# A minibinder against a bacteriophage T5 Orf172 DNA-binding domain-containing protein

The target was a bacterial Bacteriophage T5 Orf172 DNA-binding domain-containing protein.

Target sequence: MRMRFRTCYLYVLPLAYEDILKLGISHDPLARAQAFSRRYYEFFDLSRSLLVEFDSRREAQARETELHRKLRDWNAVQPITVPGVAEGKTEWYRGAYAALLADISDDAASGYTVHAPALGWW

Starting binder: MSAEDREDVRDVVLELLEDALEFPENARDFLRRAYKILREYGMEDPELMRLIRRVLRSPMDDAEMRRTIREMIAIVRRQEEEARRAQ

Folding the sequences together gives this model.
């Protein structure tokens, strides 16, 4: 029997009304989105959301680190509308969606399970 | 349960504990999930379970809650290190 939470997701969550997105990893991206807002479906633009499935947290973390490095020049201050204790968090990116979509399309070509867009996943 | 399965459980529990630090208003929800997972997979370290129960069952200011969650994280990190050395 496979562990039900062995899959770790890399997620991309664009905001609904700004050209800013959150990049991260989670075993439960829905719970993560809900922690940002009870109305996550209005706070984020799920029609442009992306998910990549990895077999382990280690693999997801490696990919996340690589993408954070590639996106350094798009790095933005966390929006003031985002709840939570976000000290030192620099995982928000302005204007990066097209670059991320292109990079994540490469993951699909490499055989990873990709949801692009992930609207129906949520 | 294999060593790899135990590693996976610790990874998920650590994610939940770190989420509890990041989202104080949702902290107890994340802790309840961690508690259920630890019980489900038989990884009930007595001190860890005691700390989780204390936060779930007691009024607690934010500073005390954060300190307690950091203690939980330290326990799980120690378990990771011990598992690595046992190989």

All structures and binding effects here were computed and would need confirming by experiment.

## The binder's loop and first helix

In round 1, where N26L was made, the binder's predicted affinity climbed. Its loop residue Asn26 had only grazed target Ala35, whereas leucine packed against it, although binder Phe30 lost its own contact there. A nonpolar side chain probably suited alanine's methyl group better than an amide did. N26L entered the parent sequence, the running best on which each round was built.

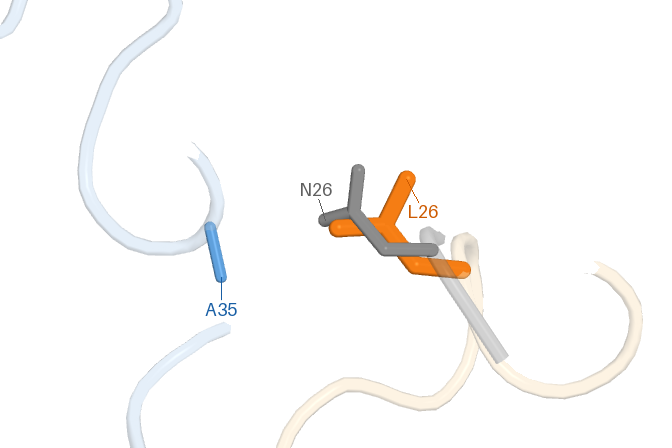
N26L beside target Ala35, with the old side chain gray, the new one orange and target residues blue. Each close-up shows one of several predicted models, with close polar atoms joined by dashes; the description keeps to bonds found in a majority of the models.

When E15K was introduced in round 2, the modelled complex was far weaker. Glu15, in the binder's first helix, had hydrogen-bonded to target Ser26 and His27, including the His27 backbone. Lysine reverses the charge and cannot accept such bonds, and no reliable pose emerged. The swap was dropped.

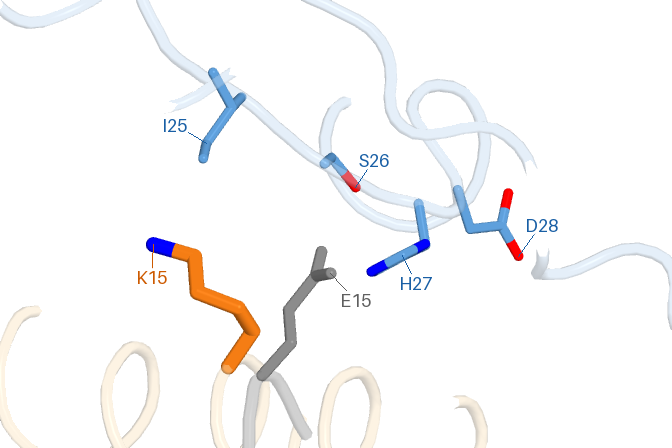
E15K with target Ile25, Ser26, His27 and Asp28.

With E15D+F23I engineered into the binder in round 3, the target was predicted to find it a far looser partner. Aspartate kept the charge of Glu15 on a shorter arm, while isoleucine replaced a loop ring that had rested on target Arg32, Ala35 and Phe36. Either could explain the uncertain placement of the binder, and neither was kept.

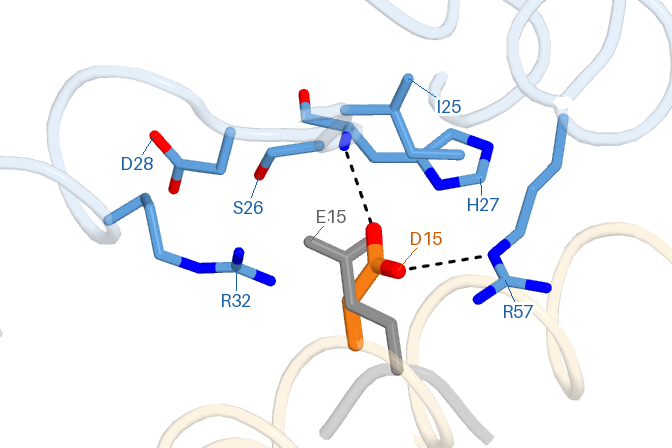
E15D with target Ser26, His27, Arg32 and Arg57.

In round 4, E15S+I37L sent predicted affinity sharply down. Serine was probably too short to replace the hydrogen bonds of Glu15, but leucine also reshaped a second-helix residue that had packed on target Phe5. No dependable pose separated the effects, and the parent sequence stood.

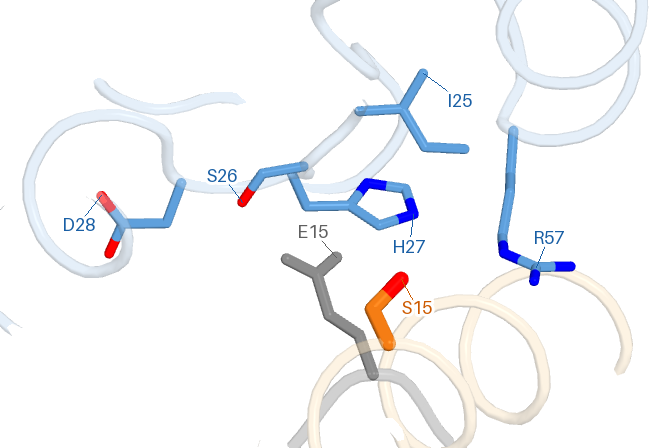
E15S with target Ser26, His27 and Arg57.

When D8N+L16Y was introduced in round 5, the computed complex was far tighter. Both positions lay in the first helix. Asn8 gave up the salt bridge from Asp8 to target Arg6 and only brushed the target. Leu16 had made no steady contact, but tyrosine packed on target Asp28 and hydrogen-bonded to it, as suits a hydroxyl beside a carboxylate. Binder Arg33 also gained a salt bridge to Asp28, and binder Phe30 returned to target Ala35. The swaps were carried forward together, so the credit could not be divided.

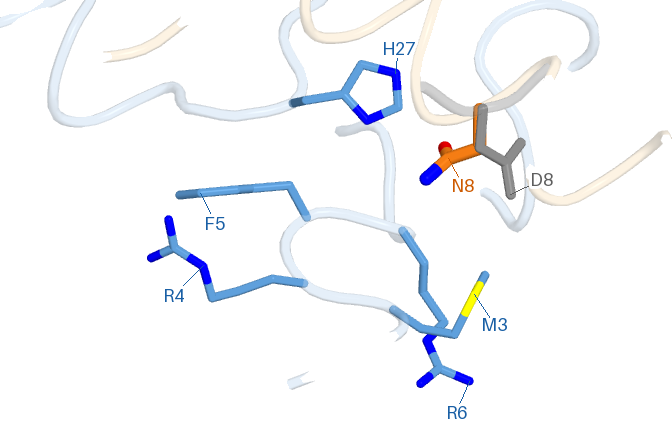
D8N with target Met3, Arg4, Phe5, Arg6 and His27.

## The faces toward target Phe5, Ala35 and Arg57

Given V12M+R33V in round 6, the binder was predicted to be a far looser partner. In the first helix, Met12 touched target Phe5 and His27 as valine had; in the second, Val33 lost the salt bridge to target Asp28. Binder Ile37 also left target Phe5, and binder Glu40 left target Arg4. Crowding by methionine or the missing charge might have been responsible, and the pair was discarded.

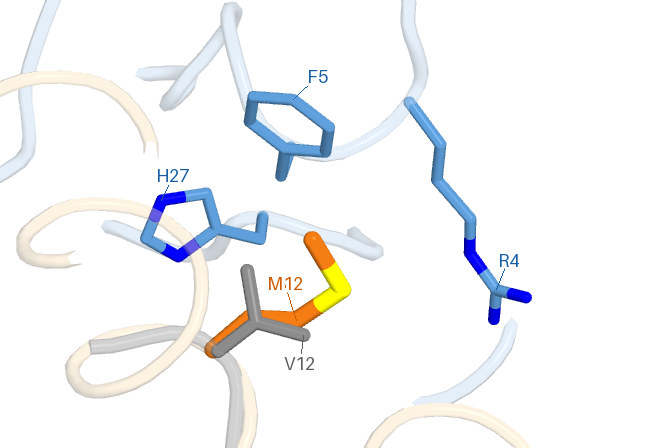
V12M with target Arg4, Phe5 and His27.

Where V12M+F23M was made in round 7, predicted affinity fell steeply. Met23 kept target Ala35 but traded Phe36 for Ser37 and Arg38, and binder Leu26 came away from Ala35. Met12 again accompanied a shift of first-helix residues onto target Phe5. Its extra bulk was a suspect, as was the missing aromatic ring, and neither swap was retained.

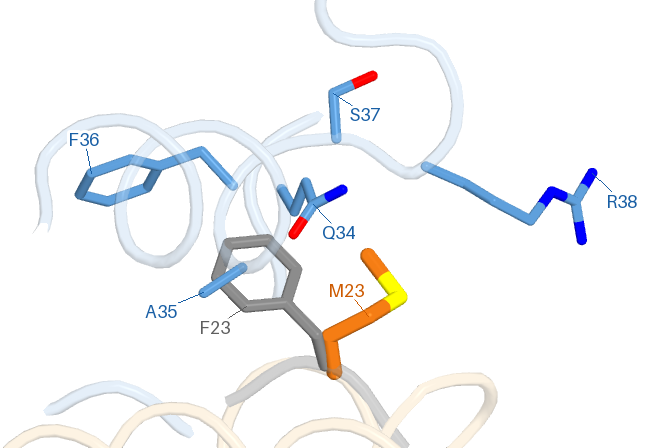
F23M with target Ala35, Phe36, Ser37 and Arg38, the old binder laid onto the new pose.

When E7Q+D11N was introduced in round 8, the modelled complex was weaker. Gln7 lost the salt bridge from Glu7 to target Arg58, while Asn11 still packed on target Arg57. Neutralizing these first-helix acids plausibly reduced attraction to the arginines, though their shares were unknown. Both acids stayed.

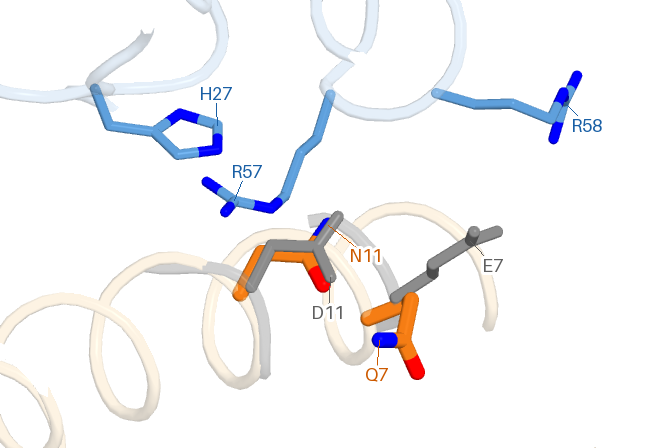
E7Q+D11N with target His27, Arg57 and Arg58.

With E15G+R33M in round 9, the target was expected to find the binder a far looser partner. Glycine removed the side chain that bonded to target Ser26 and His27, and can also destabilize a helix. Methionine removed the charge paired with target Asp28. The binder could not be placed reliably, and both were rejected.

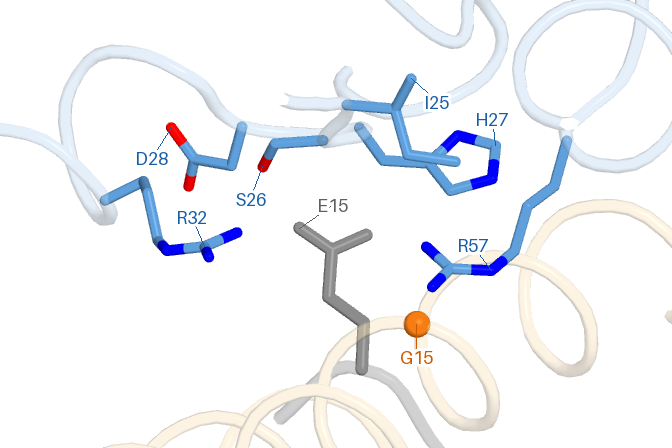
E15G with target Ser26, His27, Arg32 and Arg57.

In round 10, M1K+L26F lowered predicted affinity. Neither residue at the binder's N-terminus held a steady contact. Phe26 packed on target Ala35 as leucine had, and binder Phe30 gained target Ala31, so the contacts did not explain the decline. The parent sequence was unchanged.

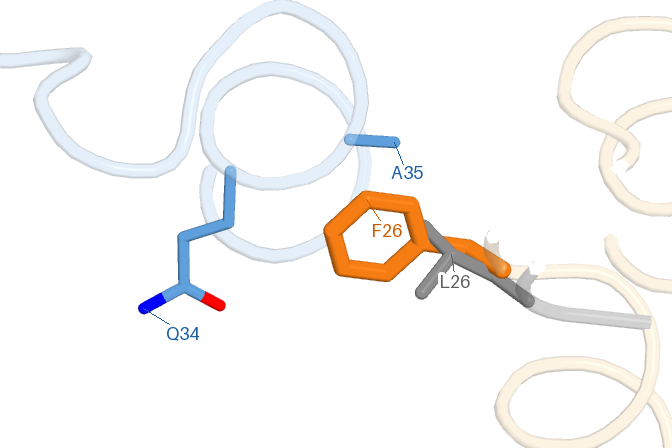
L26F with target Gln34 and Ala35.

## The first helix and its flanks

When E15A was introduced in round 11, the computed complex was far weaker, with no trustworthy pose. Alanine favors helices, so the likelier cause was losing the glutamate's bonds to target Ser26 and His27. Glu15 stayed.

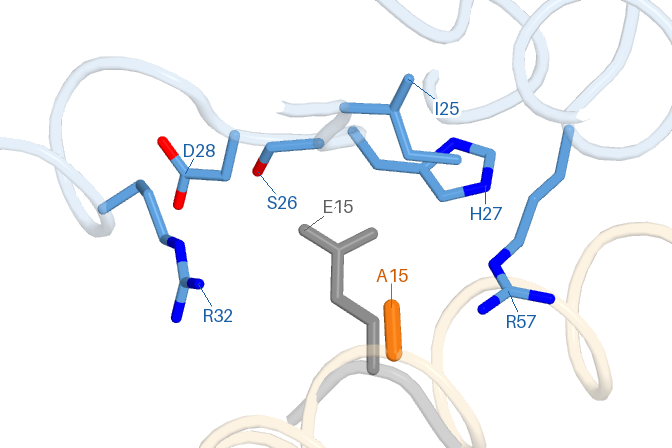
E15A with target Ser26, His27, Arg32 and Arg57.

With E4K in round 12, the binder was predicted to be an essentially unchanged partner. Glu4, early in the first helix, had no steady contact, and lysine only skimmed target Asp55. The position seemed too peripheral for its charge to matter, and the swap was not adopted.

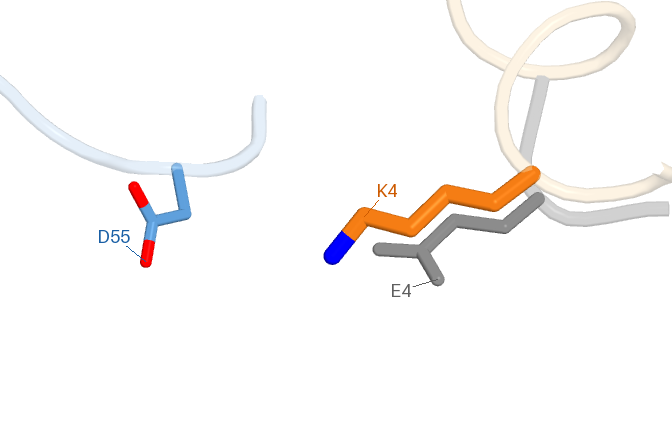
E4K beside target Asp55.

Where E15M was made in round 13, predicted affinity dropped sharply. Methionine packed on target Ile25, Ser26 and His27 but made none of the glutamate's hydrogen bonds. Filling the space was apparently not enough, and the swap was set aside.

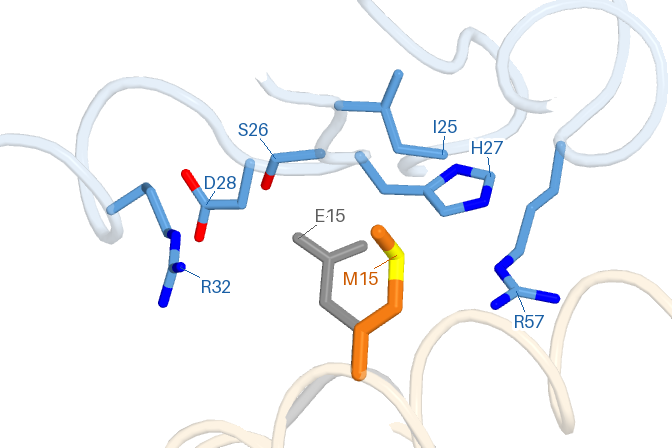
E15M with target Ile25, Ser26 and His27.

When F23I was introduced alone in round 14, the modelled complex was far weaker. Phe23 had lain against target Ala35 and Phe36, and isoleucine gave no convincing pose. A branched side chain probably could not replace the flat ring, and this swap alone could have accounted for round 3. Phe23 remained.

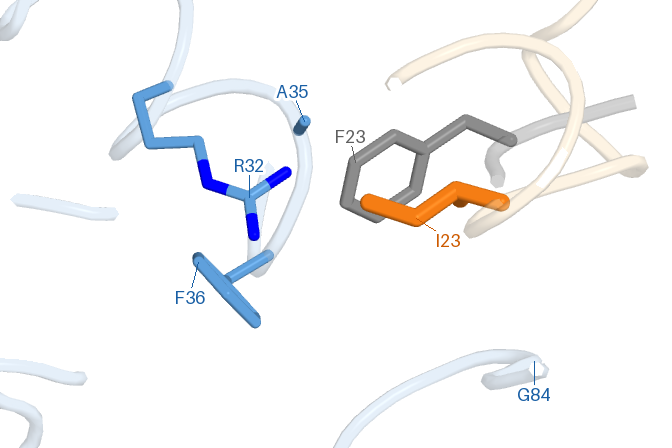
F23I with target Arg32, Ala35, Phe36 and Gly84.

## The second helix and the stretch beside it

Given D19E+Y41W in round 15, the binder was predicted to be a looser partner. First-helix Glu19 preserved the salt bridge to target Arg32. Second-helix Tyr41 had packed on target Met1 and Met3 and hydrogen-bonded to the Arg4 backbone; tryptophan lay on Arg2 and Phe5 instead, and binder Glu40 lost its bridge to Arg4. The larger ring, lacking a hydroxyl, was a plausible but unproven cause. Neither swap was kept.

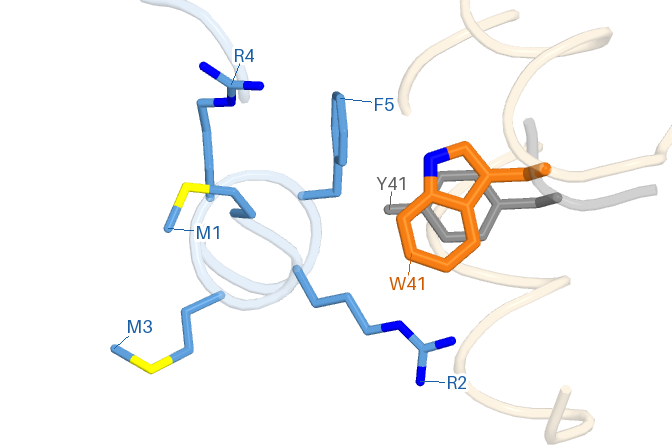
Y41W with target Met1, Arg2, Met3, Arg4 and Phe5.

Where E15Y was made in round 16, predicted affinity plunged, and the pose was unresolved. A bulky, neutral ring apparently could not reproduce the carboxylate's bonds to target Ser26 and His27. Glu15 was retained.

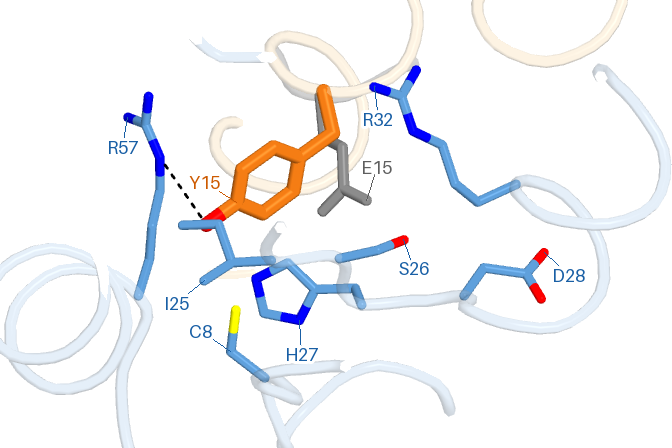
E15Y with target Ser26, His27, Arg32 and Arg57.

When F30T was introduced in round 17, the computed complex was tighter. Second-helix Phe30 had packed on target Ala35, which threonine scarcely reached. Binder Asn8 now hydrogen-bonded to the backbone of target Phe5 and packed on Phe5 and His27, although the bridges from binder Glu7 to target Arg58 and binder Glu22 to target Arg32 disappeared. The smaller side chain may have let the binder settle differently. F30T joined the parent sequence.

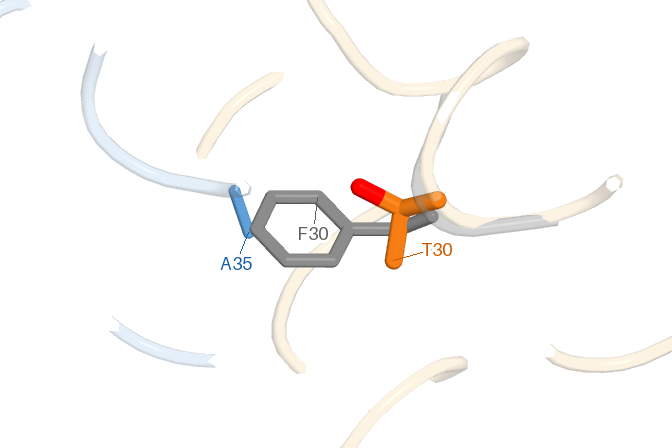
F30T beside target Ala35, the old binder laid onto the new pose.

With V12A in round 18, the target was expected to find the binder much the same partner. Alanine kept target Phe5 but lost His27, while binder Leu26 left target Ala35 and binder Glu40 left target Arg4. These losses were apparently tolerable, but the swap was not carried forward.

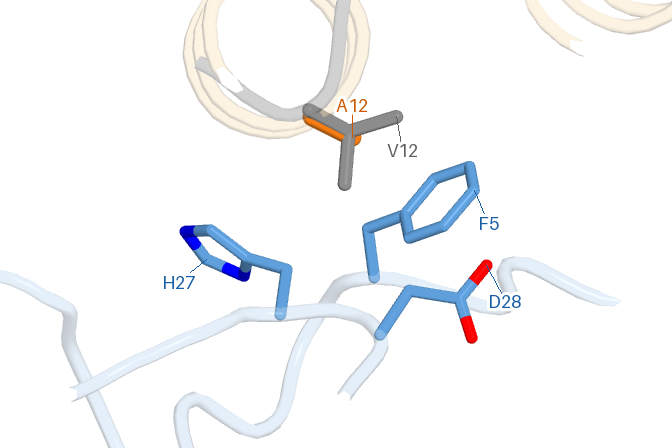
V12A with target Phe5, His27 and Asp28.

Where V9I was made in round 19, predicted affinity was roughly preserved. First-helix Val9 had packed on target Met3; isoleucine reached Phe5 instead, as binder Tyr41 moved from Phe5 to Arg4. One nonpolar contact seemed to replace another, and Val9 stayed.

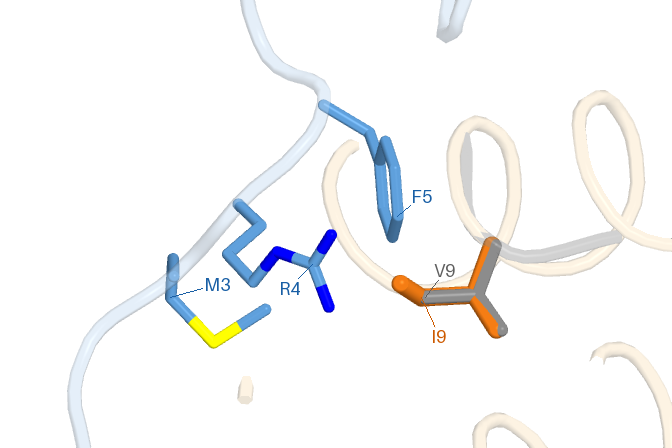
V9I with target Met3, Arg4 and Phe5.

## The interface as a whole

The best design came from round 17. It carried D8N+L16Y+N26L+F30T and was predicted, in a confidently modelled complex, to bind far better than the starting binder.

Final binder: MSAEDRENVRDVVLEYLEDALEFPELARDTLRRAYKILREYGMEDPELMRLIRRVLRSPMDDAEMRRTIREMIAIVRRQEEEARRAQ

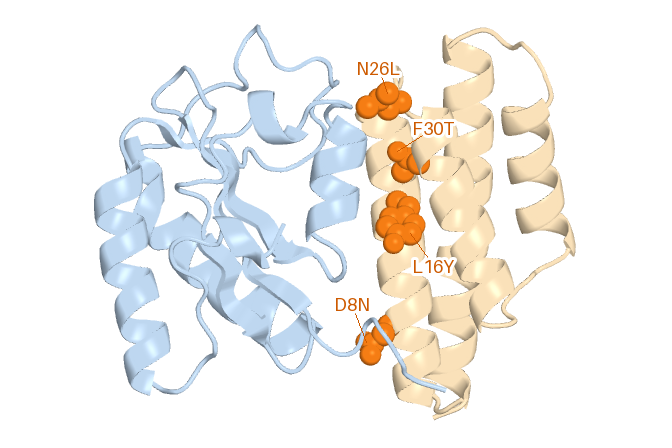
The final complex, with the target pale blue, the binder pale orange and the side chains that differ from the start as orange spheres.

The predictions favored, above all, glutamate at binder position 15. In the final model it hydrogen-bonded to target Ser26 and the His27 backbone and formed salt bridges with target Arg32 and Arg57. Every design that replaced it fared far worse. They also favored aromatic phenylalanine at 23, against target Ala35 and Phe36, with leucine at 26 and the smaller threonine at 30 nearby.

Tyr16, bonded to target Asp28, and Asn8, bonded to the target's Phe5 backbone, were favored as a pair. Around target Met3 and Phe5, modest nonpolar side chains suited the binder, with valine or isoleucine at 9 and valine or alanine at 12.

The predictions argued against replacing Glu15 or the Phe23 ring. With less certainty, since these swaps came in pairs, they also discouraged methionine at 12, phenylalanine at 26, tryptophan at 41, removing Arg33, and neutralizing the acids at 7 and 11.